User: The target is 2-dehydro-3-deoxy-phosphogluconate aldolase from Actinomycetes, and the design is a 64-residue minibinder.

Target sequence: MEPTRPVRGQDADALARLHAAGVVPVIVIDDVAAARPLADLLAGAGLDCVEITLRTEAAPSALRAVAERGDLLVGAGTVLEPDDVERCVDAGARFIVSPGLDPQVVERCQSLGVTVLPGVATASELLCARRRGLRAVKFFPAEPAGGLPALTALAAAVPDLRFMPTGGVGPDNLRRYLREPAVLAVGGSWMAPRDLLAARDWSEIGARCAHAAGVAAESGSRAG

Starting design: MPRGRRITEEDLEELARRLSRRGPAERSLAAAAAVLYEAAVESGDEKRRRHFDRFAYDLAERLD

Backbone model:
């Protein structure tokens, strides 16, 4: 086996873990000191996957701190440049998320053998992802792009792809997204938004995480 | 070091007292532990209960 060569499509193990988790918190960390308590709380709530965005200077250190647990599937989000991919993988990222479909970011991920979920919102972007061998994409920004109706229309046209809707998802629409067979998992920041993290309001973060985990567990026959 | 023993309400109350003496952030973690405990118990799901027990043991180890 040649581990440095890209595998066509995406890493089946990473996609299976995302699907089993159902809900993926999307985190903006301003202070690296919050990373480990947050990771412990996510694991304690049974949320097995997390996406750490690269929007802050603390992000690389936070990514590493969360990954050090070894039991969470940790991804890097808001990856805008192909040069950032290797650094995120070195820090422990097992999947890469970008807000749009940049072929150079996708190609870099494929050459390194790391799962990539580029953001799409249109049929043209979806066809581009499909041509590159991807089987899953981020549907982003989900609600502004038309929400579940838009997602289901795209899924009907290209039925061999799965989606991770992100952007505008919260408690009120989470269950509806999770019921859709084309949805791999749901991403969102409502569980641990920046203001709750800055306040260290672990009680409220914990409550939101427990609720999201509970909804995901109710919909546990997602592969059904 | 986790013993694998199920965390009781008494264990949780003691953990909460110890956390609360450390400061506001630790008080919030104690409250988070109470929330996760209630969710795990109400679910009836053994997997969620094991996640909670591990979380509680991890918190206790930090106090030492």
């Amino acid at each position: 086996m040649e581990p440095t060569r890209p595998v066509r499509g995406q890493d089946a193990d990473a996609l299976a873990r995302l699907h089993a988790a159902g809900v993926v918190p999307v985190i903006v960390i301003d202070d690296v000191a919050a990373a480990r308590p947050l990771a412990d709380l996510l694991a304690g709530a049974g949320l097995d996957c997390v996406e750490i965005t690269l929007r802050t200077e603390a992000a690389p250190s936070a990514l590493r701190a969360v990954a050090e647990r070894g039991d969470l599937l940790v991804g890097a989000g808001t990856v805008l440049e192909p040069d950032d991919v290797e650094r995120c993988v070195d820090a422990g990222a097992r999947f890469i998320v970008s807000p749009g479909l940049d072929p150079q970011v996708v190609e870099r991920c494929q050459s390194l053998g790391v799962t990539v979920l580029p953001g799409v919102a249109t049929a043209s972007e979806l066809l581009c992802a499909r041509r590159r061998g991807l089987r899953a994409v981020k549907f982003f920004p989900a609600e502004p792009a038309g929400g579940l109706p838009a997602l289901t229309a795209l899924a009907a046209a290209v039925p061999d792809l799965r989606f991770m809707p992100t952007g505008g998802v919260g408690p009120d629409n989470l269950r509806r997204y999770l019921r859709e067979p084309a949805v791999l998992a749901v991403g969102g920041s409502w569980m641990a938004p920046r203001d709750l993290l800055a306040a260290r309001d672990w009680s409220e973060i914990g409550a939101r995480c427990a609720h999201a985990a509970g909804v995901a567990a109710e919909s546990g026959s997602r592969a059904g | 070091m986790p013993r694998g023993r199920r965390i009781t309400e008494e264990d949780l109350e003691e953990l909460a007292r110890r956390l609360s003496r450390r400061g506001p952030a630790e008080r919030s973690l104690a409250a988070a532990a109470a929330v996760l405990y209630e969710a795990a118990v109400e679910s009836g799901d053994e997997k969620r209960r094991r996640h909670f027990d591990r979380f509680a043991y991890d918190l206790a180890e930090r106090l030492d």

How does the design sit?

Reply: All structures and outcomes here are a model's predictions, plausible but not checked by experiment.

Two binder helices meet a mostly helical patch. On helix 2, Ser28, Leu29 and Ala32 gather around the target's Trp202, and Ser28 also hydrogen-bonds to the target backbone. Val35 rests on the target's Ala207, and Leu36 on its Leu41, Gly44, Ala45 and Gly206.

On helix 3, Phe55 covers the target's Asp40, Leu41 and Gly44, with His51 alongside, while Arg48 hydrogen-bonds to the backbone of its Ala210. The binder's Arg54, Asp58 and Arg62 form salt bridges with Asp71, Arg69 and Asp40 respectively, though each also lies near a like charge. This design is our template until a mutant outperforms it.

User: The binder's Leu29 leans on the target's Trp202. What does Leu29Ala do?

Reply: Predicted binding is sharply reduced, and the model cannot place the mutant reliably. A lone methyl group probably leaves too much of the tryptophan ring uncovered. The template keeps Leu29.

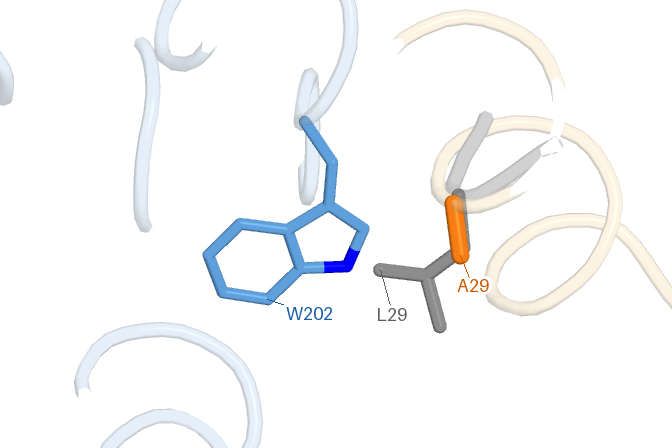
Leu29Ala is overlaid on the earlier design's pose beside Trp202, with the old side chain gray, the new one orange and target residues blue. Only one of the repeated predictions is pictured each time, with dashes for its possible hydrogen bonds; the discussion ignores those that don't recur across predictions.

User: What about His51Lys, where the histidine lies against the target's Gly44 and Gly46?

Reply: This mutant outperforms the template in silico. Lys51 forms a salt bridge with the target's Asp48, while the binder's Arg48 loses its hydrogen bond to Ala210. Lysine is longer than histidine and more dependably charged, which likely suits that acidic loop residue. Lys51 joins the template.

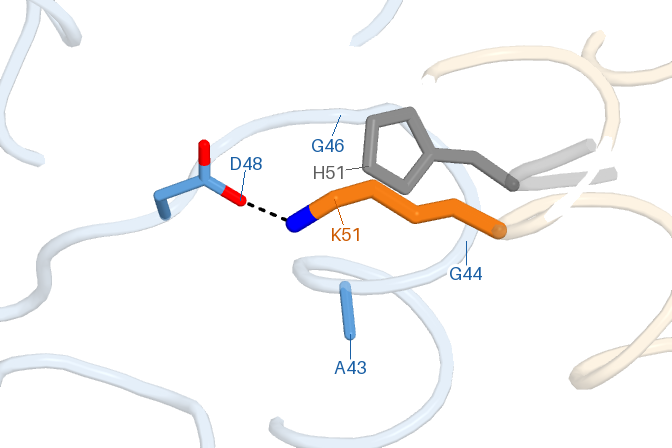
His51Lys is shown with the target's Ala43, Gly44, Gly46 and Asp48.

User: Ala25 in helix 2 only grazes the target's Arg200 and Trp202. How does Ala25His fare?

Reply: Predicted binding is essentially unchanged. The histidine settles against Arg200, but that added contact alone seems to be worth little. Ala25 stays.

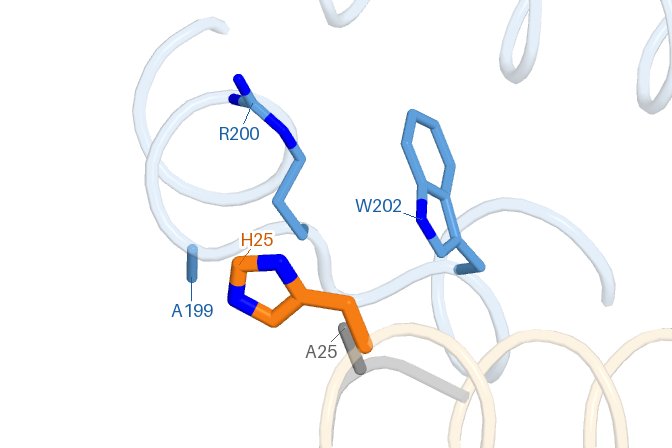
Ala25His is shown near the target's Ala199, Arg200 and Trp202.

User: The binder's Arg48 now just brushes the target's Ala45, Gly46, Ala210, Ala213 and Gly214. What happens with Arg48Trp?

Reply: It comes out behind in the prediction. The tryptophan presses on Ala45, Gly46 and Ala213 and hydrogen-bonds to the backbone of Gly44 and Ala45, so the contacts do not explain the loss. Perhaps a rigid ring fits this edge less comfortably than a flexible, charged chain. The template retains arginine.

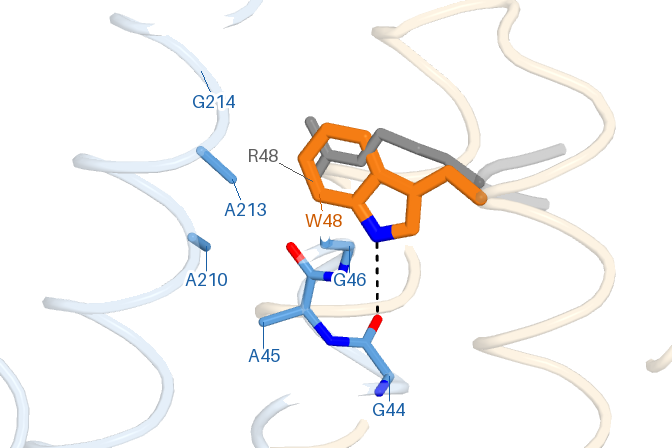
Arg48Trp is shown among the target's Gly44, Ala45, Gly46, Ala210, Ala213 and Gly214.

User: And Val35Ile, where the valine rests on the target's Ala207?

Reply: The mutant is predicted to bind more tightly. Ile35 touches the same alanine and gains no new partner. Its extra carbon may fill the space over this small nonpolar residue more snugly. The edit is carried forward.

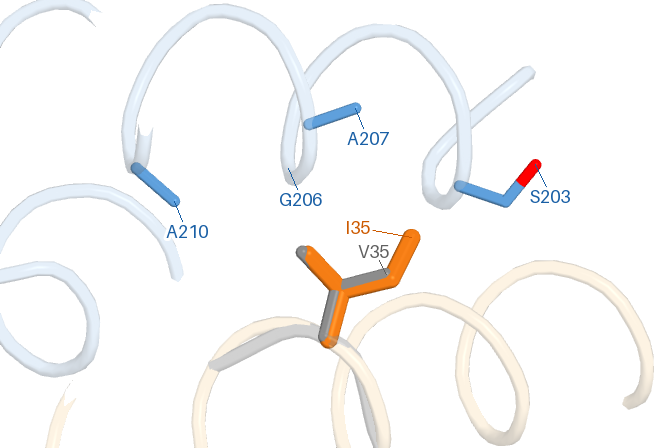
Val35Ile is shown with the target's Ser203, Gly206, Ala207 and Ala210.

User: The binder's Arg54 pairs with the target's Asp71 but sits close to its Arg69. What is the result of Arg54Leu?

Reply: The predicted effect is strongly negative. Leu54 makes no lasting contact with the target. The edit removes both an attraction and a repulsion, and the result suggests that the salt bridge matters much more. Arg54 is kept.

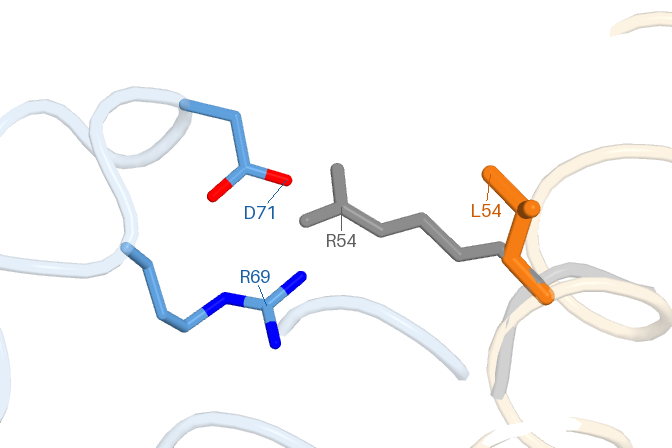
Arg54Leu is shown opposite the target's Arg69 and Asp71.

User: Back at Leu29, against the target's Trp202, what does Leu29Gln give?

Reply: It comes out about level in the prediction. Gln29 still lies on Trp202, although the binder's Leu36 loses contact with the target's Leu41. Since glutamine is tolerated and alanine is not, reaching the ring seems to matter more than being strictly hydrophobic. Leucine remains in the template.

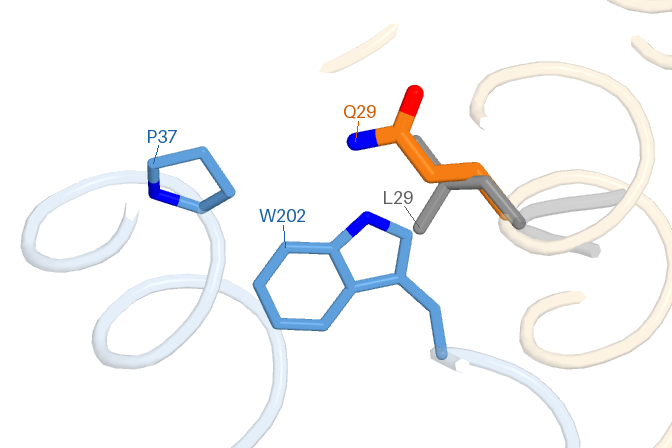
Leu29Gln is shown beside the target's Pro37 and Trp202.

User: Ala25 still makes only glancing contact with the target's Arg200 and Trp202. How about Ala25Glu?

Reply: Predicted binding is improved. Glu25 lies against both residues, forming a salt bridge with Arg200 and a hydrogen bond with Trp202. Elsewhere, the binder's Arg54 comes near another like charge, the target's Arg36. Histidine also reached Arg200 without benefit, so the gain probably comes from the carboxylate's polar pairings. The template takes on Glu25.

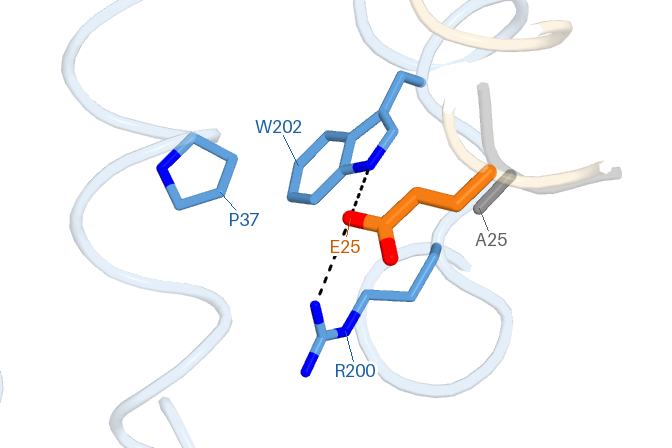
Ala25Glu is shown with the target's Pro37, Arg200 and Trp202.

User: Ile7 is in a binder loop, with no persistent target contact. Does Ile7Val matter?

Reply: The mutant performs much like the template in silico. Val7 also stays clear of the target. The binder's Asp58 loses its salt bridge to Arg69, and Arg54 moves away from the target's Arg36, changes that may be minor or may offset each other. Ile7 is retained.

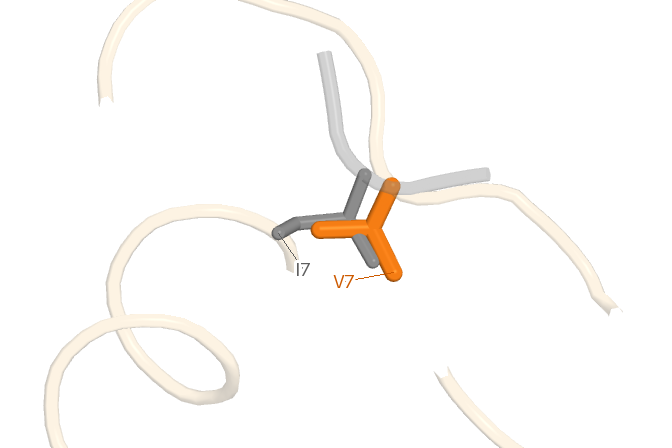
Ile7Val is shown with no target residue near enough to draw.

User: What of Ala31Lys, where the alanine skims the target's Ser203?

Reply: The predicted effect is neutral. Lys31 rests on Ser203 but finds no charged partner, so the position appears to have room for a long side chain without rewarding this one. The edit is not adopted.

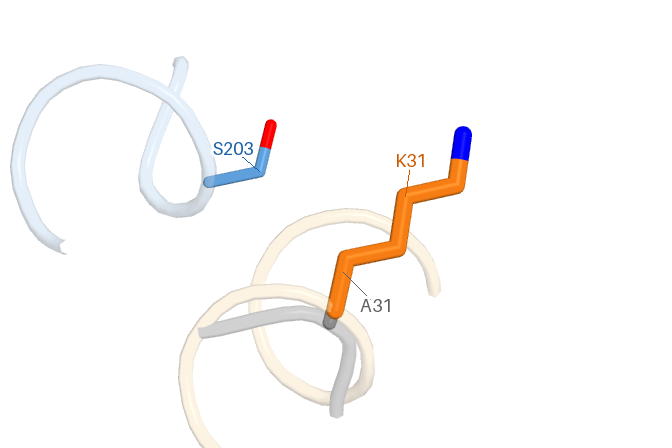
Ala31Lys is shown next to the target's Ser203.

User: Arg27Glu reverses a charge on helix 2, at a residue with no regular target contact. What follows?

Reply: Predicted binding stays about the same. Glu27 does not engage the target either, which likely explains why its charge hardly matters. The template keeps Arg27.

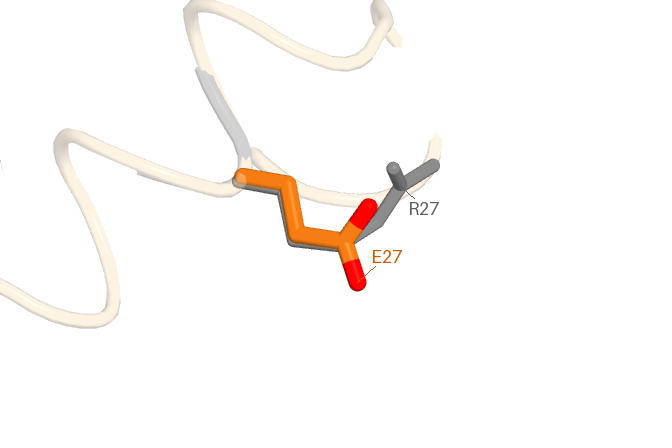
Arg27Glu is shown without any target residue in drawing range.

User: The binder's Leu36 nestles against the target's Leu41, Gly44, Ala45 and Gly206. What does Leu36Lys do?

Reply: It underperforms badly in silico, and no dependable bound arrangement emerges. Those target residues make a nonpolar surface, so lysine would probably have to bury its charge without a partner. Leu36 stays.

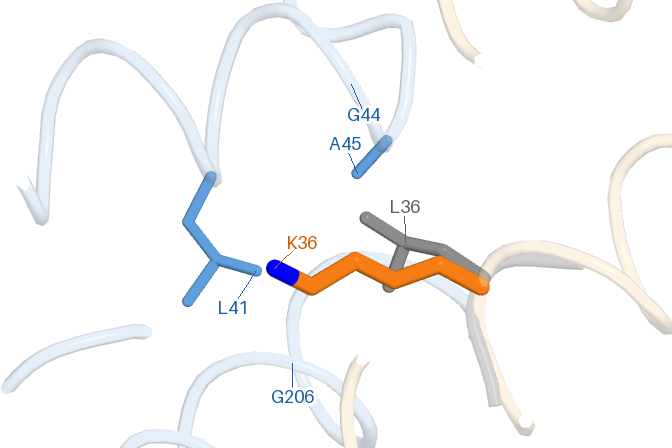
Leu36Lys is overlaid on the earlier design's pose with the target's Leu41, Gly44, Ala45 and Gly206.

User: How does Pro2Arg do? That proline is in a loop at the binder's N-terminus and has no steady hold on the target.

Reply: There is no appreciable change in predicted binding. Arg2 finds no stable partner either, presumably because it is too far from the interface. Pro2 remains.

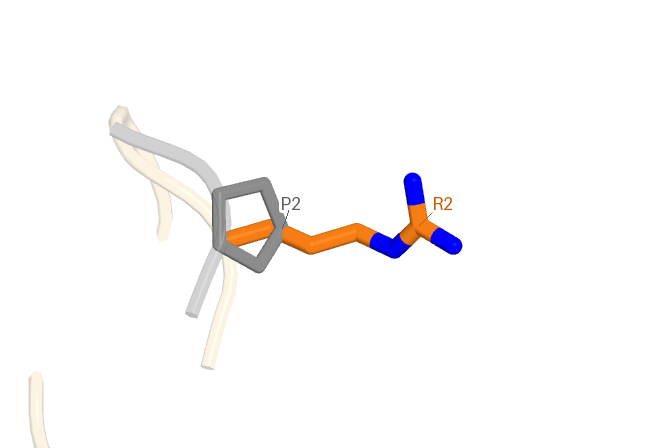
Pro2Arg is shown with no target residue close enough to appear.

User: The binder's Ala32 sits against the target's Trp202. What comes of Ala32Glu?

Reply: The mutant is predicted to bind far more weakly, and its placement on the target becomes uncertain. Alanine probably allows helix 2 to approach closely, whereas glutamate would force both bulk and charge into a tight, largely nonpolar space. The template holds on to Ala32.

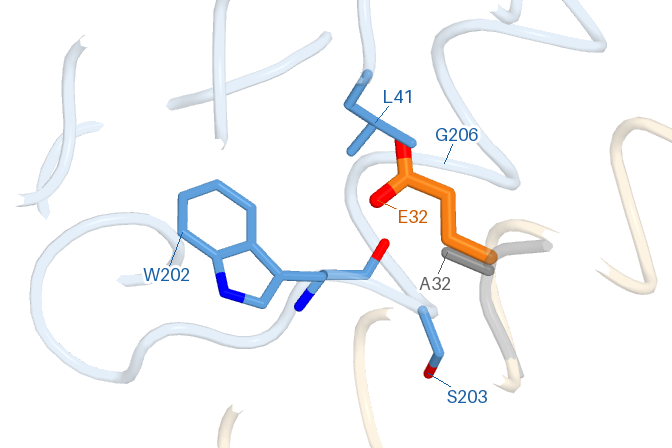
Ala32Glu is overlaid on the earlier design's pose among the target's Leu41, Trp202, Ser203 and Gly206.

User: Glu25 lies on the target's Arg200 and Trp202, with a salt bridge to one and a hydrogen bond to the other. What about Glu25Pro?

Reply: This mutant comes out behind in the prediction. Pro25 scarcely reaches either residue, much like the original alanine. Losing the two polar interactions is the likely cause, though proline may also affect the helix. Glu25 is kept.

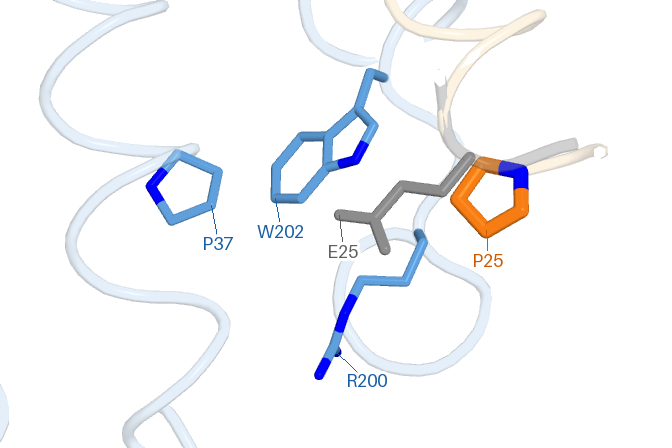
Glu25Pro is shown near the target's Pro37, Arg200 and Trp202.

User: And Glu61Asp, at a helix 3 residue with no sustained target contact?

Reply: Predicted binding is practically unaltered. Asp61 keeps the charge on a shorter chain and likewise has no steady partner, so there is apparently little to gain or lose. The template stays as it is.

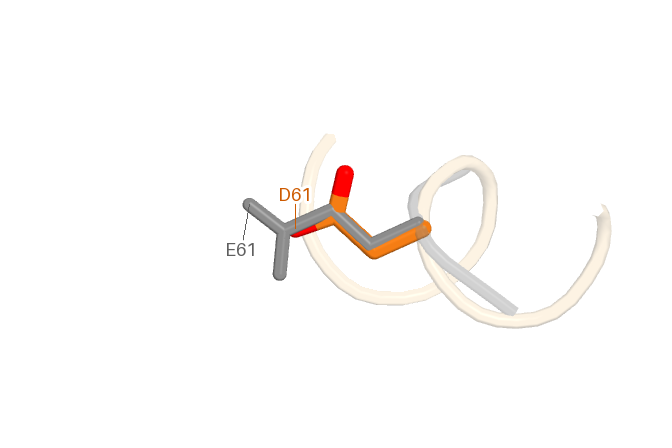
Glu61Asp is shown with no target residue nearby to draw.

User: Which design is best overall?

Reply: The template carrying Ala25Glu/Val35Ile/His51Lys. It is predicted to bind far more tightly than the starting design, and the model is confident of its interface.

Final design: MPRGRRITEEDLEELARRLSRRGPEERSLAAAAAILYEAAVESGDEKRRRKFDRFAYDLAERLD

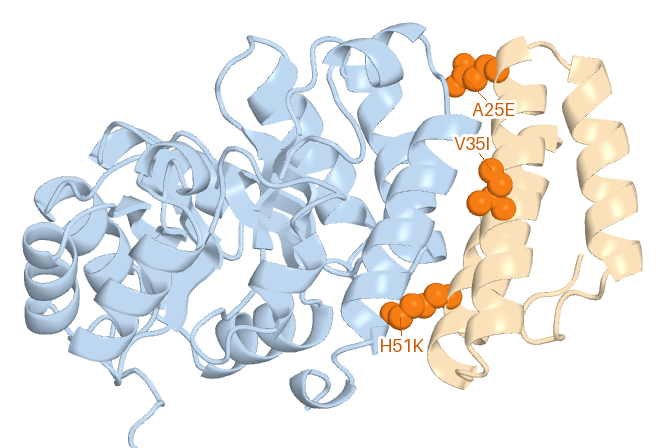
The whole final complex is shown with the target pale blue, the binder pale orange and the side chains that differ from the start as orange spheres.

User: So what does this target want from a binder?

Reply: The predictions favor a close-fitting, uncharged core on helix 2. That means a side chain long enough to reach the target's Trp202 at binder position 29, where leucine or glutamine serves, a small alanine at 32, isoleucine over valine at 35, and a hydrophobic leucine at 36. The binder's Ser28, Phe55 and Asp58 also contact the target in the final design, but no edit tests their importance.

Around that core, the predictions favor charges with a specific partner: the binder's Glu25 for the target's Arg200, Lys51 for its Asp48, and Arg54 for its Asp71. They disfavor alanine at 29, glutamate at 32, lysine at 36, tryptophan at 48, and giving up the salt bridges at 25 or 54. Edits away from the interface, and added contact without a matching partner at 25 or 31, make little predicted difference.